# An antibody Fv against bacterial rubredoxin

The starting design was an antibody Fv whose heavy and light chain loops rested on a hydrophobic patch of rubredoxin edged by acidic residues.

Target: MVGLCRLRAYCGLAVDQQIIAMSKTPNAEDLGGKWICIVCAFVYDPVEGDPDSGIEPGTPFADIPDDWECPDCGVTKDDFEPMD

Starting design: VH: EVQLVQSGAEVKKPGSSVKVSCKASGGSFRDSVISWVRQAPGQGLEWMGGILLILDRTNYAQKFQGRVTITADESTSTAYMELSSLRSEDTAVYYCARLQLGGPLSRSWGQGTLVTVSS VL: NFMLTQPHSVSESPGKTVTISCTRSSGSFRSGKVYWYQQRPGSAPTTVIYRGNKRPSGVPDRFSGSIDSSSNSASLTISGLKTEDEADYYCQSAESLLDPGVFGGGTKLTVL

In silico complex, binder last:
Amino acid sequence: MVGLCRLRAYCGLAVDQQIIAMSKTPNAEDLGGKWICIVCAFVYDPVEGDPDSGIEPGTPFADIPDDWECPDCGVTKDDFEPMD
Amino acid sequence: EVQLVQSGAEVKKPGSSVKVSCKASGGSFRDSVISWVRQAPGQGLEWMGGILLILDRTNYAQKFQGRVTITADESTSTAYMELSSLRSEDTAVYYCARLQLGGPLSRSWGQGTLVTVSS
Amino acid sequence: NFMLTQPHSVSESPGKTVTISCTRSSGSFRSGKVYWYQQRPGSAPTTVIYRGNKRPSGVPDRFSGSIDSSSNSASLTISGLKTEDEADYYCQSAESLLDPGVFGGGTKLTVL
């Protein structure tokens, strides 16, 4: 079983590196970026979500239900644009 | 901290154009909304137009129909407002104002640029 | 298309309180859209209230803003008036970041 030990050692290093990369906390760019209300300048940060409106942390803007409103001014998603 | 410095006063003849500059310092220039507002002598404030830099999107007041152009140069952190076909009614102090996105959402104002249109 | 109506002038004594109204002719005010500017003679405007009731850094807490939806009006209130508060005051109802709507006609505050 010598070949399996060599494969395990090689796979273990690659898996450890991939596990470290995969276990990184997502930033806003990983979640589709921040979005800005062009009416009042409220910024939706997908890392934070909007929990008071039932939008959990880690929710991309695209996945927010269409009936969601800007918490600051009450406009719909149609008045939001990506910030980059 | 955030400062807007505008170009100097200008005297123009009717029918000509003026281009006023507005140099911003402090914060990220790209994360700005730059608005242009004018004030004729003894009058109130009048919005002319603005630019939202992160979207490269401009909008103009209907009154300035085809006469105003707002641009920005990110490499110099400078916004510009050009007003063409000048008339005596265009005599005013021209202000730029900056809204910094992602920070306190109050507007900073430039010092103003007097443009006098006379023959 | 709407108008913002302000009183042309108001006056009050030092130490007292003044309220400057700003009434919107159609459509509702929203708190995220209302701004107040102070302009002293010969000077550029400065922001004293943003987003209906918030103060920029350096603006004293004696300046406050409010919105009354029943009268469709916004108000700037200045308590403990000082002679340095003598200025023109403009309200603005911004429709969006690139369409700040209109300015009110301005109110001249005299402190006697």

Binder residues carry H: or L: for heavy or light chain, and target residues have no prefix. Numbering is sequential along each chain. CDR-H3, L1 and L3 covered Ile36, Ile38, Val39 and Ala41, CDR-H2 lay against Glu81 and Met83, and binder arginines paired with Asp72, Glu81 and Asp84. All structures and binding outcomes here were computed, not measured.

## Step 1: H:arginine 57 to lysine, L:arginine 30 to leucine, L:serine 31 to lysine

H:Arg57 formed a salt bridge with Glu81, L:Arg30 grazed Cys73 and Val75, and L:Ser31 grazed Asp72. Predicted affinity stayed about level with the starting design, which was retained. H:Lys57 preserved the bridge, while the light chain mutations added no contacts.

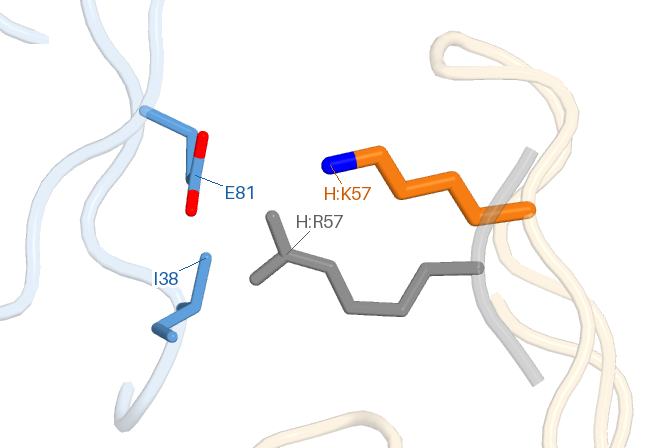
H:arginine 57 to lysine beside Ile38 and Glu81, with the old side chain gray, the new orange and target residues blue. Dashes in these pictures mark polar contacts in a single prediction; the text follows the consensus of the predictions, so the two can differ.

## Step 2: L:glycine 32 to proline, L:serine 96 to threonine

L:Gly32 brushed Cys40, and L:Ser96 rested on Val39. Modelled binding strength persisted, and neither mutation was kept. L:Pro32 met Cys73 and Val75, and L:Thr96 met Ile38, without evident benefit.

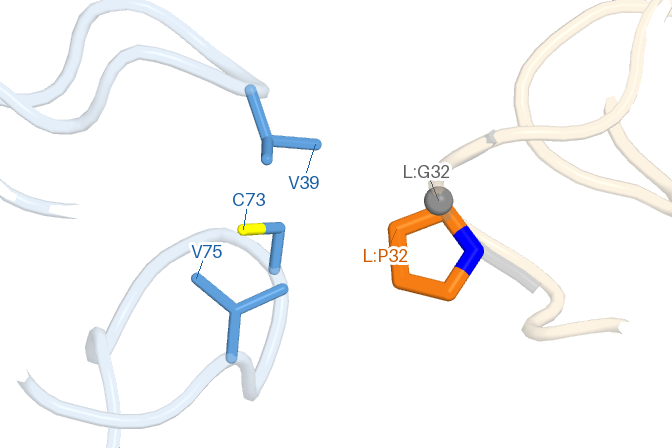
L:glycine 32 to proline near Val39, Cys73 and Val75, with the old binder laid onto the new pose.

## Step 3: H:leucine 52 to tyrosine, L:serine 31 to asparagine, L:glutamate 95 to leucine

The original residues lightly touched Ile38, Asp72 and Val39, respectively. Against the starting design, this variant lost on predicted affinity and was dropped. It could not be placed reliably, so contacts offered no explanation.

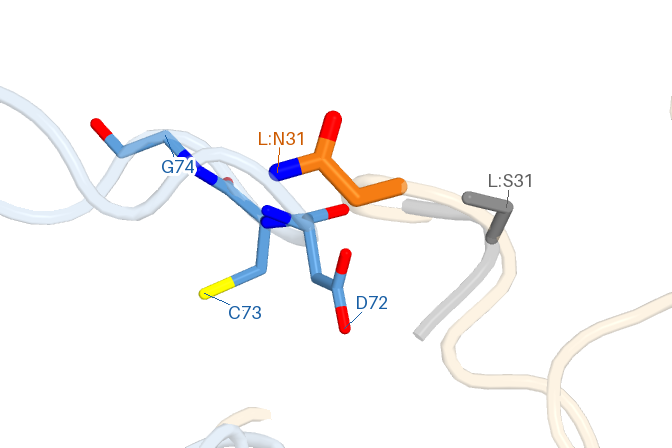
L:serine 31 to asparagine near Asp72, Cys73 and Gly74, with the variant laid onto the earlier pose.

## Step 4: H:proline 104 to lysine, H:leucine 105 to proline, L:glycine 32 to leucine

H:Pro104 had no stable contact, H:Leu105 sat against Ala41, and L:Gly32 brushed Cys40. The prediction was no gain, no loss, and nothing was carried forward. None of the replacements engaged the target, suggesting that this Ala41 contact was dispensable here.

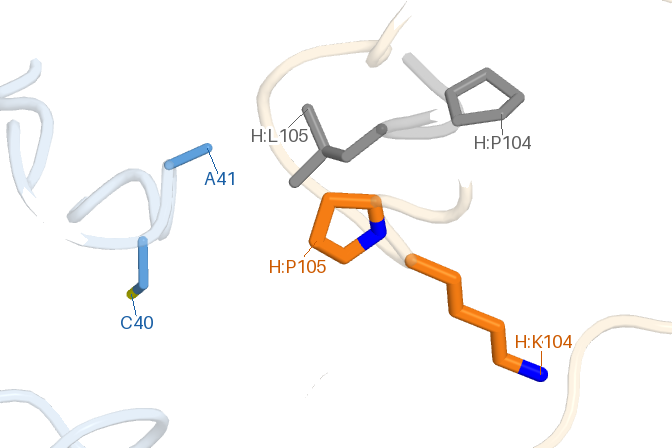
H:leucine 105 to proline and H:proline 104 to lysine, with Cys40 and Ala41.

## Step 5: H:leucine 52 to tryptophan, H:isoleucine 54 to leucine

H:Leu52 just reached Ile38, and H:Ile54 lay on Met83. The modelled binder gripped the target about the same and was not adopted. H:Trp52 reached Ile36, but the pose shifted and packing on Met83 and Glu81 disappeared. Gains, including a hydrogen bond from L:Arg51 to the Asp72 backbone, may have balanced the losses.

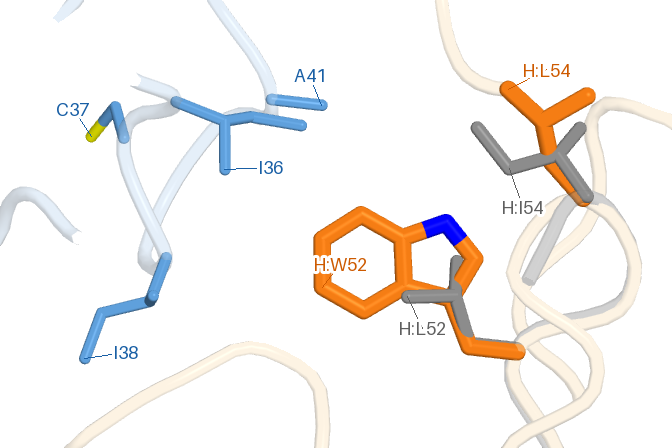
H:leucine 52 to tryptophan and H:isoleucine 54 to leucine near Ile36 and Ile38, with the old binder laid onto the new pose.

## Step 6: H:leucine 52 to tryptophan, H:arginine 57 to lysine, L:lysine 33 to glutamine

H:Leu52 grazed Ile38, H:Arg57 paired with Glu81, and L:Lys33 leaned on Val39. Predicted affinity rose above that of the start, making this the best design so far.

H:Trp52 spanned Ile36 and Ile38, while H:Lys57 and L:Gln33 kept their predecessors' partners. Neighboring contacts rearranged, and L:Arg30 gained a salt bridge to Asp79. The broad indole plausibly covered the two isoleucines better than leucine had, although no mutation was tested alone.

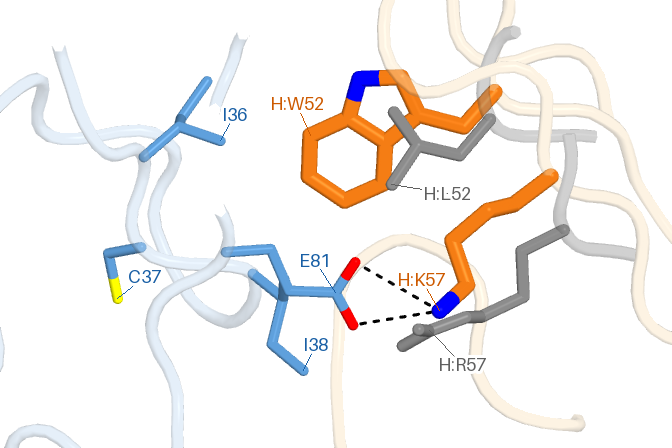
H:leucine 52 to tryptophan and H:arginine 57 to lysine, with Ile36, Ile38 and Glu81.

## Step 7: L:alanine 94 to glycine, L:serine 96 to threonine

L:Ala94 made no lasting contact, and L:Ser96 now lay on Ile38. Computed binding strength grew, and both mutations were kept. L:Thr96 stayed on Ile38 and L:Gly94 remained unengaged, so the contacts did not explain the gain. Threonine's extra methyl or a more flexible loop might have improved the fit.

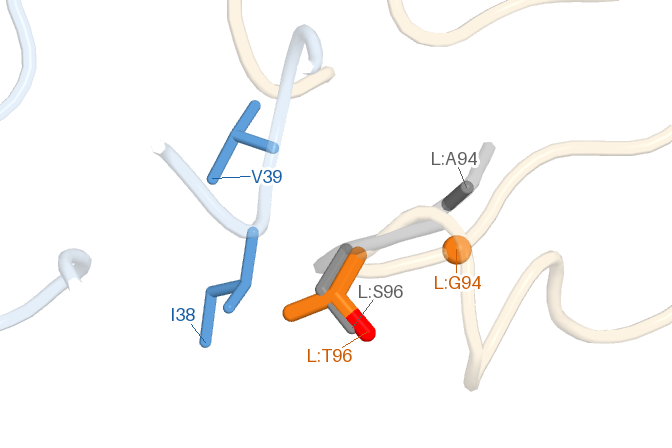
L:serine 96 to threonine and L:alanine 94 to glycine, with Ile38 and Val39.

## Step 8: H:leucine 55 to isoleucine, H:leucine 105 to glutamate, L:arginine 30 to asparagine

H:Leu55 contacted Ile36 and Glu81, H:Leu105 covered Cys40 and Ala41, and L:Arg30 lay on Val39 while pairing with Asp79. Against the best design so far, the variant lost heavily on predicted affinity and was discarded. H:Ile55 kept only Glu81, H:Glu105 disengaged, and L:Asn30 merely brushed Val39. Losing both hydrophobic cover and a salt bridge probably hurt.

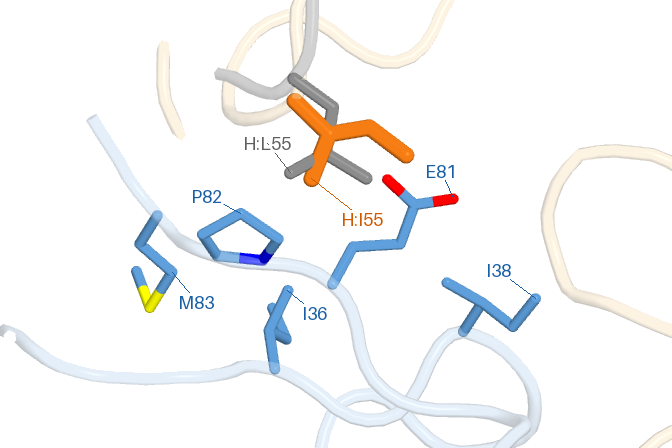
H:leucine 55 to isoleucine, with Ile36, Glu81 and Met83.

## Step 9: L:arginine 30 to tyrosine, L:glutamine 33 to lysine

Both residues packed against Val39; L:Arg30 also bridged to Asp79, and L:Gln33 hydrogen-bonded to the Val39 backbone. This variant was dropped, being predicted to bind far worse. L:Tyr30 disengaged and L:Lys33 only grazed Val39, suggesting that one or both polar links mattered.

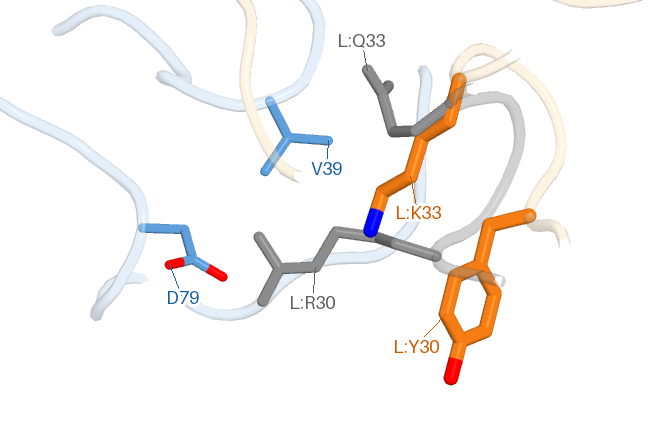
L:glutamine 33 to lysine and L:arginine 30 to tyrosine, with Val39 and Asp79.

## Step 10: H:tryptophan 52 to leucine, H:isoleucine 54 to valine, L:threonine 96 to phenylalanine

H:Trp52 covered Ile36 and Ile38, H:Ile54 met Met83, and L:Thr96 met Ile38. The modelled binder gripped far worse and was set aside. In a shifted pose, H:Val54 retained Met83, but H:Leu52 lost contact and L:Phe96 only skimmed Ile38 and Val39. Removing the indole, crowding CDR-L3, or both could have been responsible.

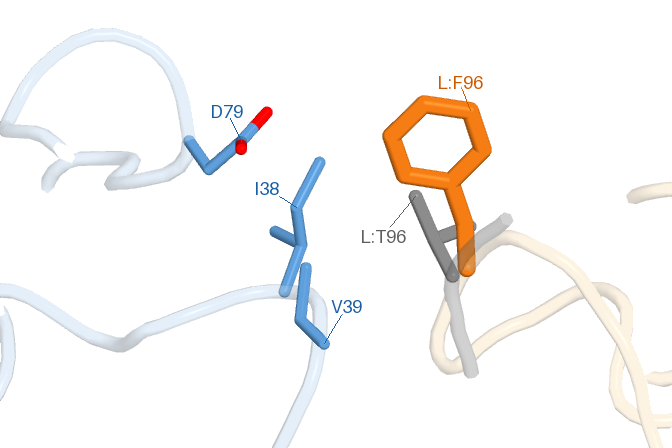
L:threonine 96 to phenylalanine, with Ile38, Val39 and Asp79.

## Step 11: H:leucine 101 to valine, H:glycine 102 to aspartate, L:glycine 32 to proline

H:Leu101 skimmed Ile36 and Ala41, and neither glycine had a stable contact. Predicted affinity rose above that of the best design so far, and all three mutations were kept.

H:Val101 settled onto Ile36 and Ala41, L:Pro32 packed against Val39 and Cys40, and H:Asp102 found no partner. Compact nonpolar side chains seemed to suit this patch, even though other binder residues gave up some packing on Val39 and Cys40.

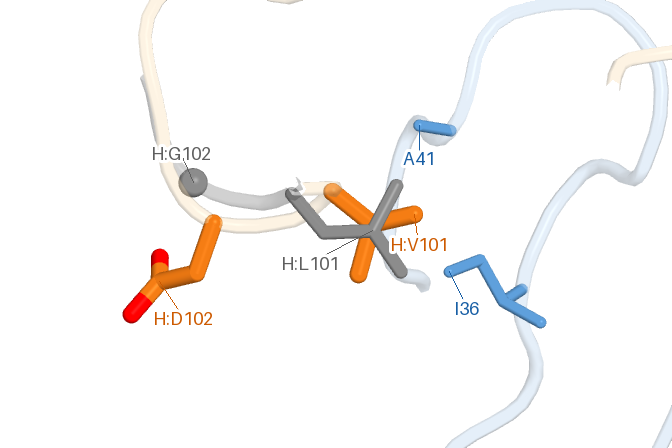
H:leucine 101 to valine and H:glycine 102 to aspartate, with Ile36 and Ala41.

## Step 12: L:arginine 51 to glutamate, L:leucine 97 to tryptophan

L:Arg51 brushed Cys40 and Asp72, while L:Leu97 lay on Ala41 and shared a backbone hydrogen bond with Ile38. Computed binding strength shrank sharply, and the pair was rejected. L:Trp97 kept the bond and covered Ile38 through Ala41, but L:Glu51 disengaged and H:Val101 lost Ile36. Repulsion from Asp72 or crowding by tryptophan may have outweighed the added packing.

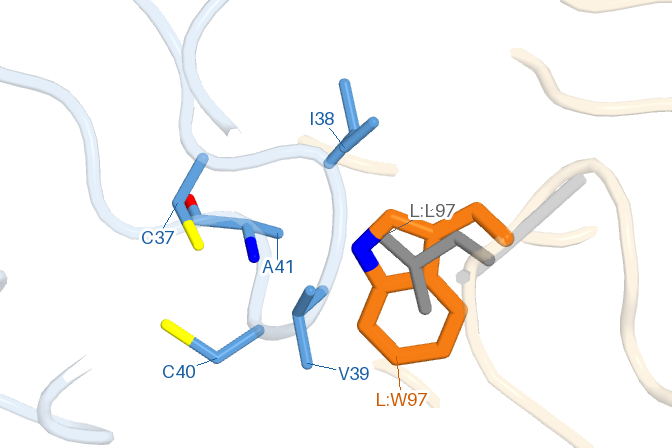
L:leucine 97 to tryptophan, with Cys37 through Ala41.

## Step 13: H:aspartate 31 to asparagine, L:serine 28 to lysine, L:lysine 54 to glutamate

None of these residues consistently touched the target. The variant tied with the best design so far on predicted affinity and was not kept. The replacements also made no lasting contact, which probably left their charges little influence.

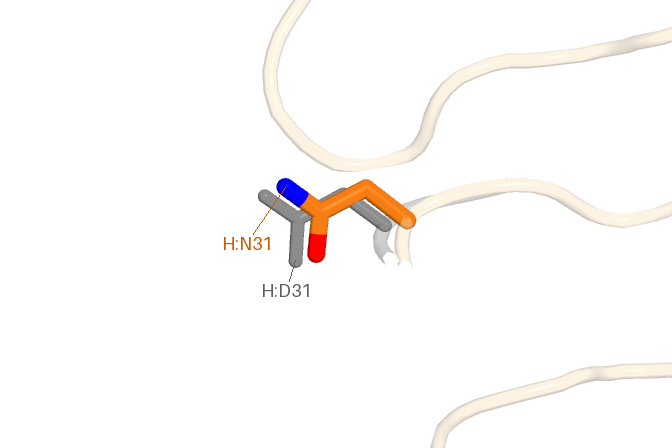
H:aspartate 31 to asparagine, with no target residue close enough to draw.

## Step 14: L:arginine 30 to histidine, L:proline 32 to leucine, L:leucine 97 to phenylalanine

L:Arg30 held Val39 and Asp79, L:Pro32 covered Val39 and Cys40, and L:Leu97 engaged Ala41 and the Ile38 backbone. The variant was dropped, with far weaker binding expected. L:Phe97 spread across Ile38 through Ala41, but the Asp79 bridge vanished, L:Leu32 made only glancing contacts, and H:Val101 lost Ala41. Extra aromatic packing apparently could not compensate.

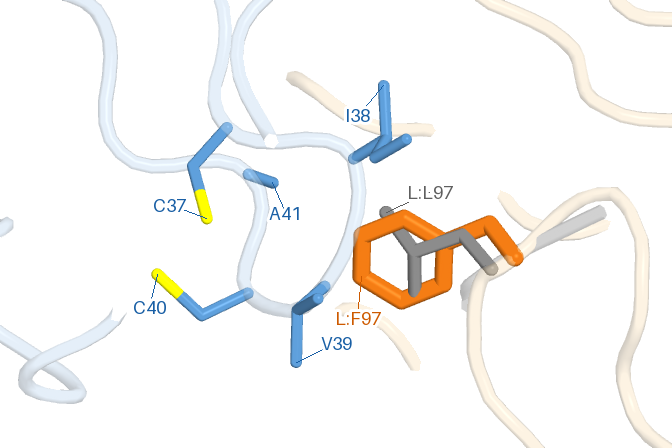
L:leucine 97 to phenylalanine, with Cys37 through Ala41.

## Step 15: H:isoleucine 54 to tyrosine, H:leucine 55 to alanine, L:threonine 96 to isoleucine

These residues rested on Met83, Glu81 and Ile38, respectively. The modelled binder gripped far worse and was discarded. No dependable pose emerged, leaving the cause unresolved.

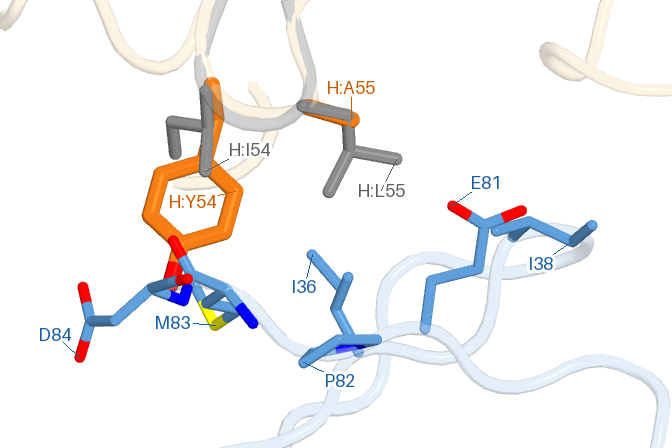
H:isoleucine 54 to tyrosine and H:leucine 55 to alanine near Glu81 and Met83, with the variant laid onto the earlier pose.

## Step 16: H:aspartate 31 to asparagine, H:isoleucine 54 to leucine, L:serine 31 to lysine

Only H:Ile54 had a stable contact, with Met83. Predicted affinity rose above that of the best design so far, and the mutations were kept. H:Leu54 retained Met83, H:Asn31 and L:Lys31 remained unengaged, and L:Leu97 regained packing on Ile38. A subtly better fit or a more positive charge facing the acidic target may have helped.

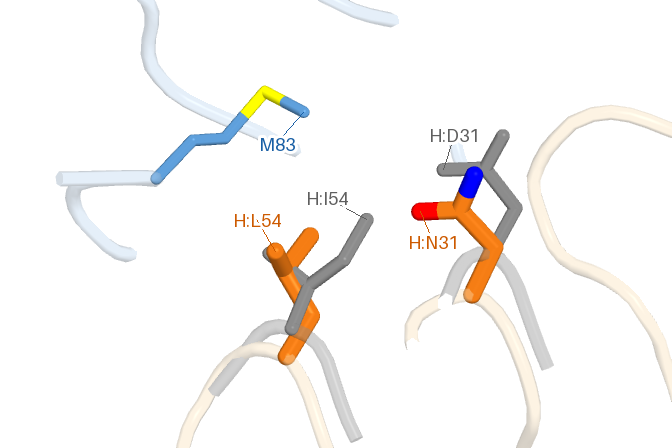
H:isoleucine 54 to leucine and H:aspartate 31 to asparagine, with Met83.

## The final design

The best design overall combined steps 6, 7, 11 and 16. It had a confidently modelled interface and was predicted to bind far better than the start.

Final design: VH: EVQLVQSGAEVKKPGSSVKVSCKASGGSFRNSVISWVRQAPGQGLEWMGGIWLLLDKTNYAQKFQGRVTITADESTSTAYMELSSLRSEDTAVYYCARLQVDGPLSRSWGQGTLVTVSS VL: NFMLTQPHSVSESPGKTVTISCTRSSGSFRKPQVYWYQQRPGSAPTTVIYRGNKRPSGVPDRFSGSIDSSSNSASLTISGLKTEDEADYYCQSGETLLDPGVFGGGTKLTVL

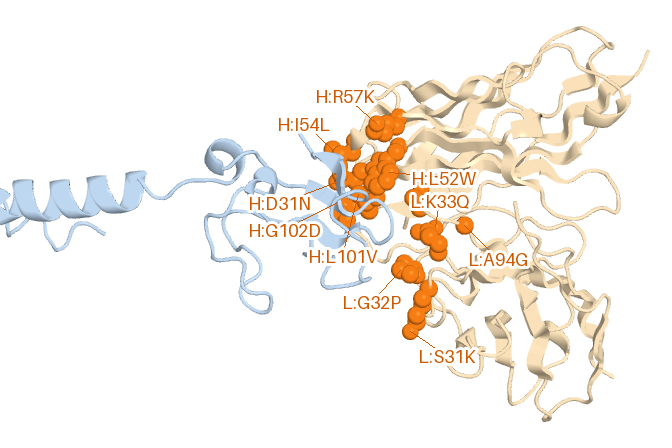
The final complex, with the target pale blue, the binder pale orange and side chains that differ from the start as orange spheres.

## What this target wants from a binder

The predictions favored close nonpolar cover from Ile36 to Ala41. This came from a broad aromatic at H:52, compact valine at H:101 and proline at L:32, threonine at L:96, and leucines at H:105 and L:97. Leucines at H:54 and H:55 extended the cover to Met83 and Glu81. The polar anchors were L:Arg30 with Asp79, L:Gln33 with the Val39 backbone, and the backbone bond between L:Leu97 and Ile38.

The predictions disfavored combinations that replaced L:Arg30 once its bridge had formed, put aromatics at L:96 or L:97, altered H:Leu55, or introduced glutamate at H:105 or L:51. These mutations all came with others, so their individual costs remained uncertain.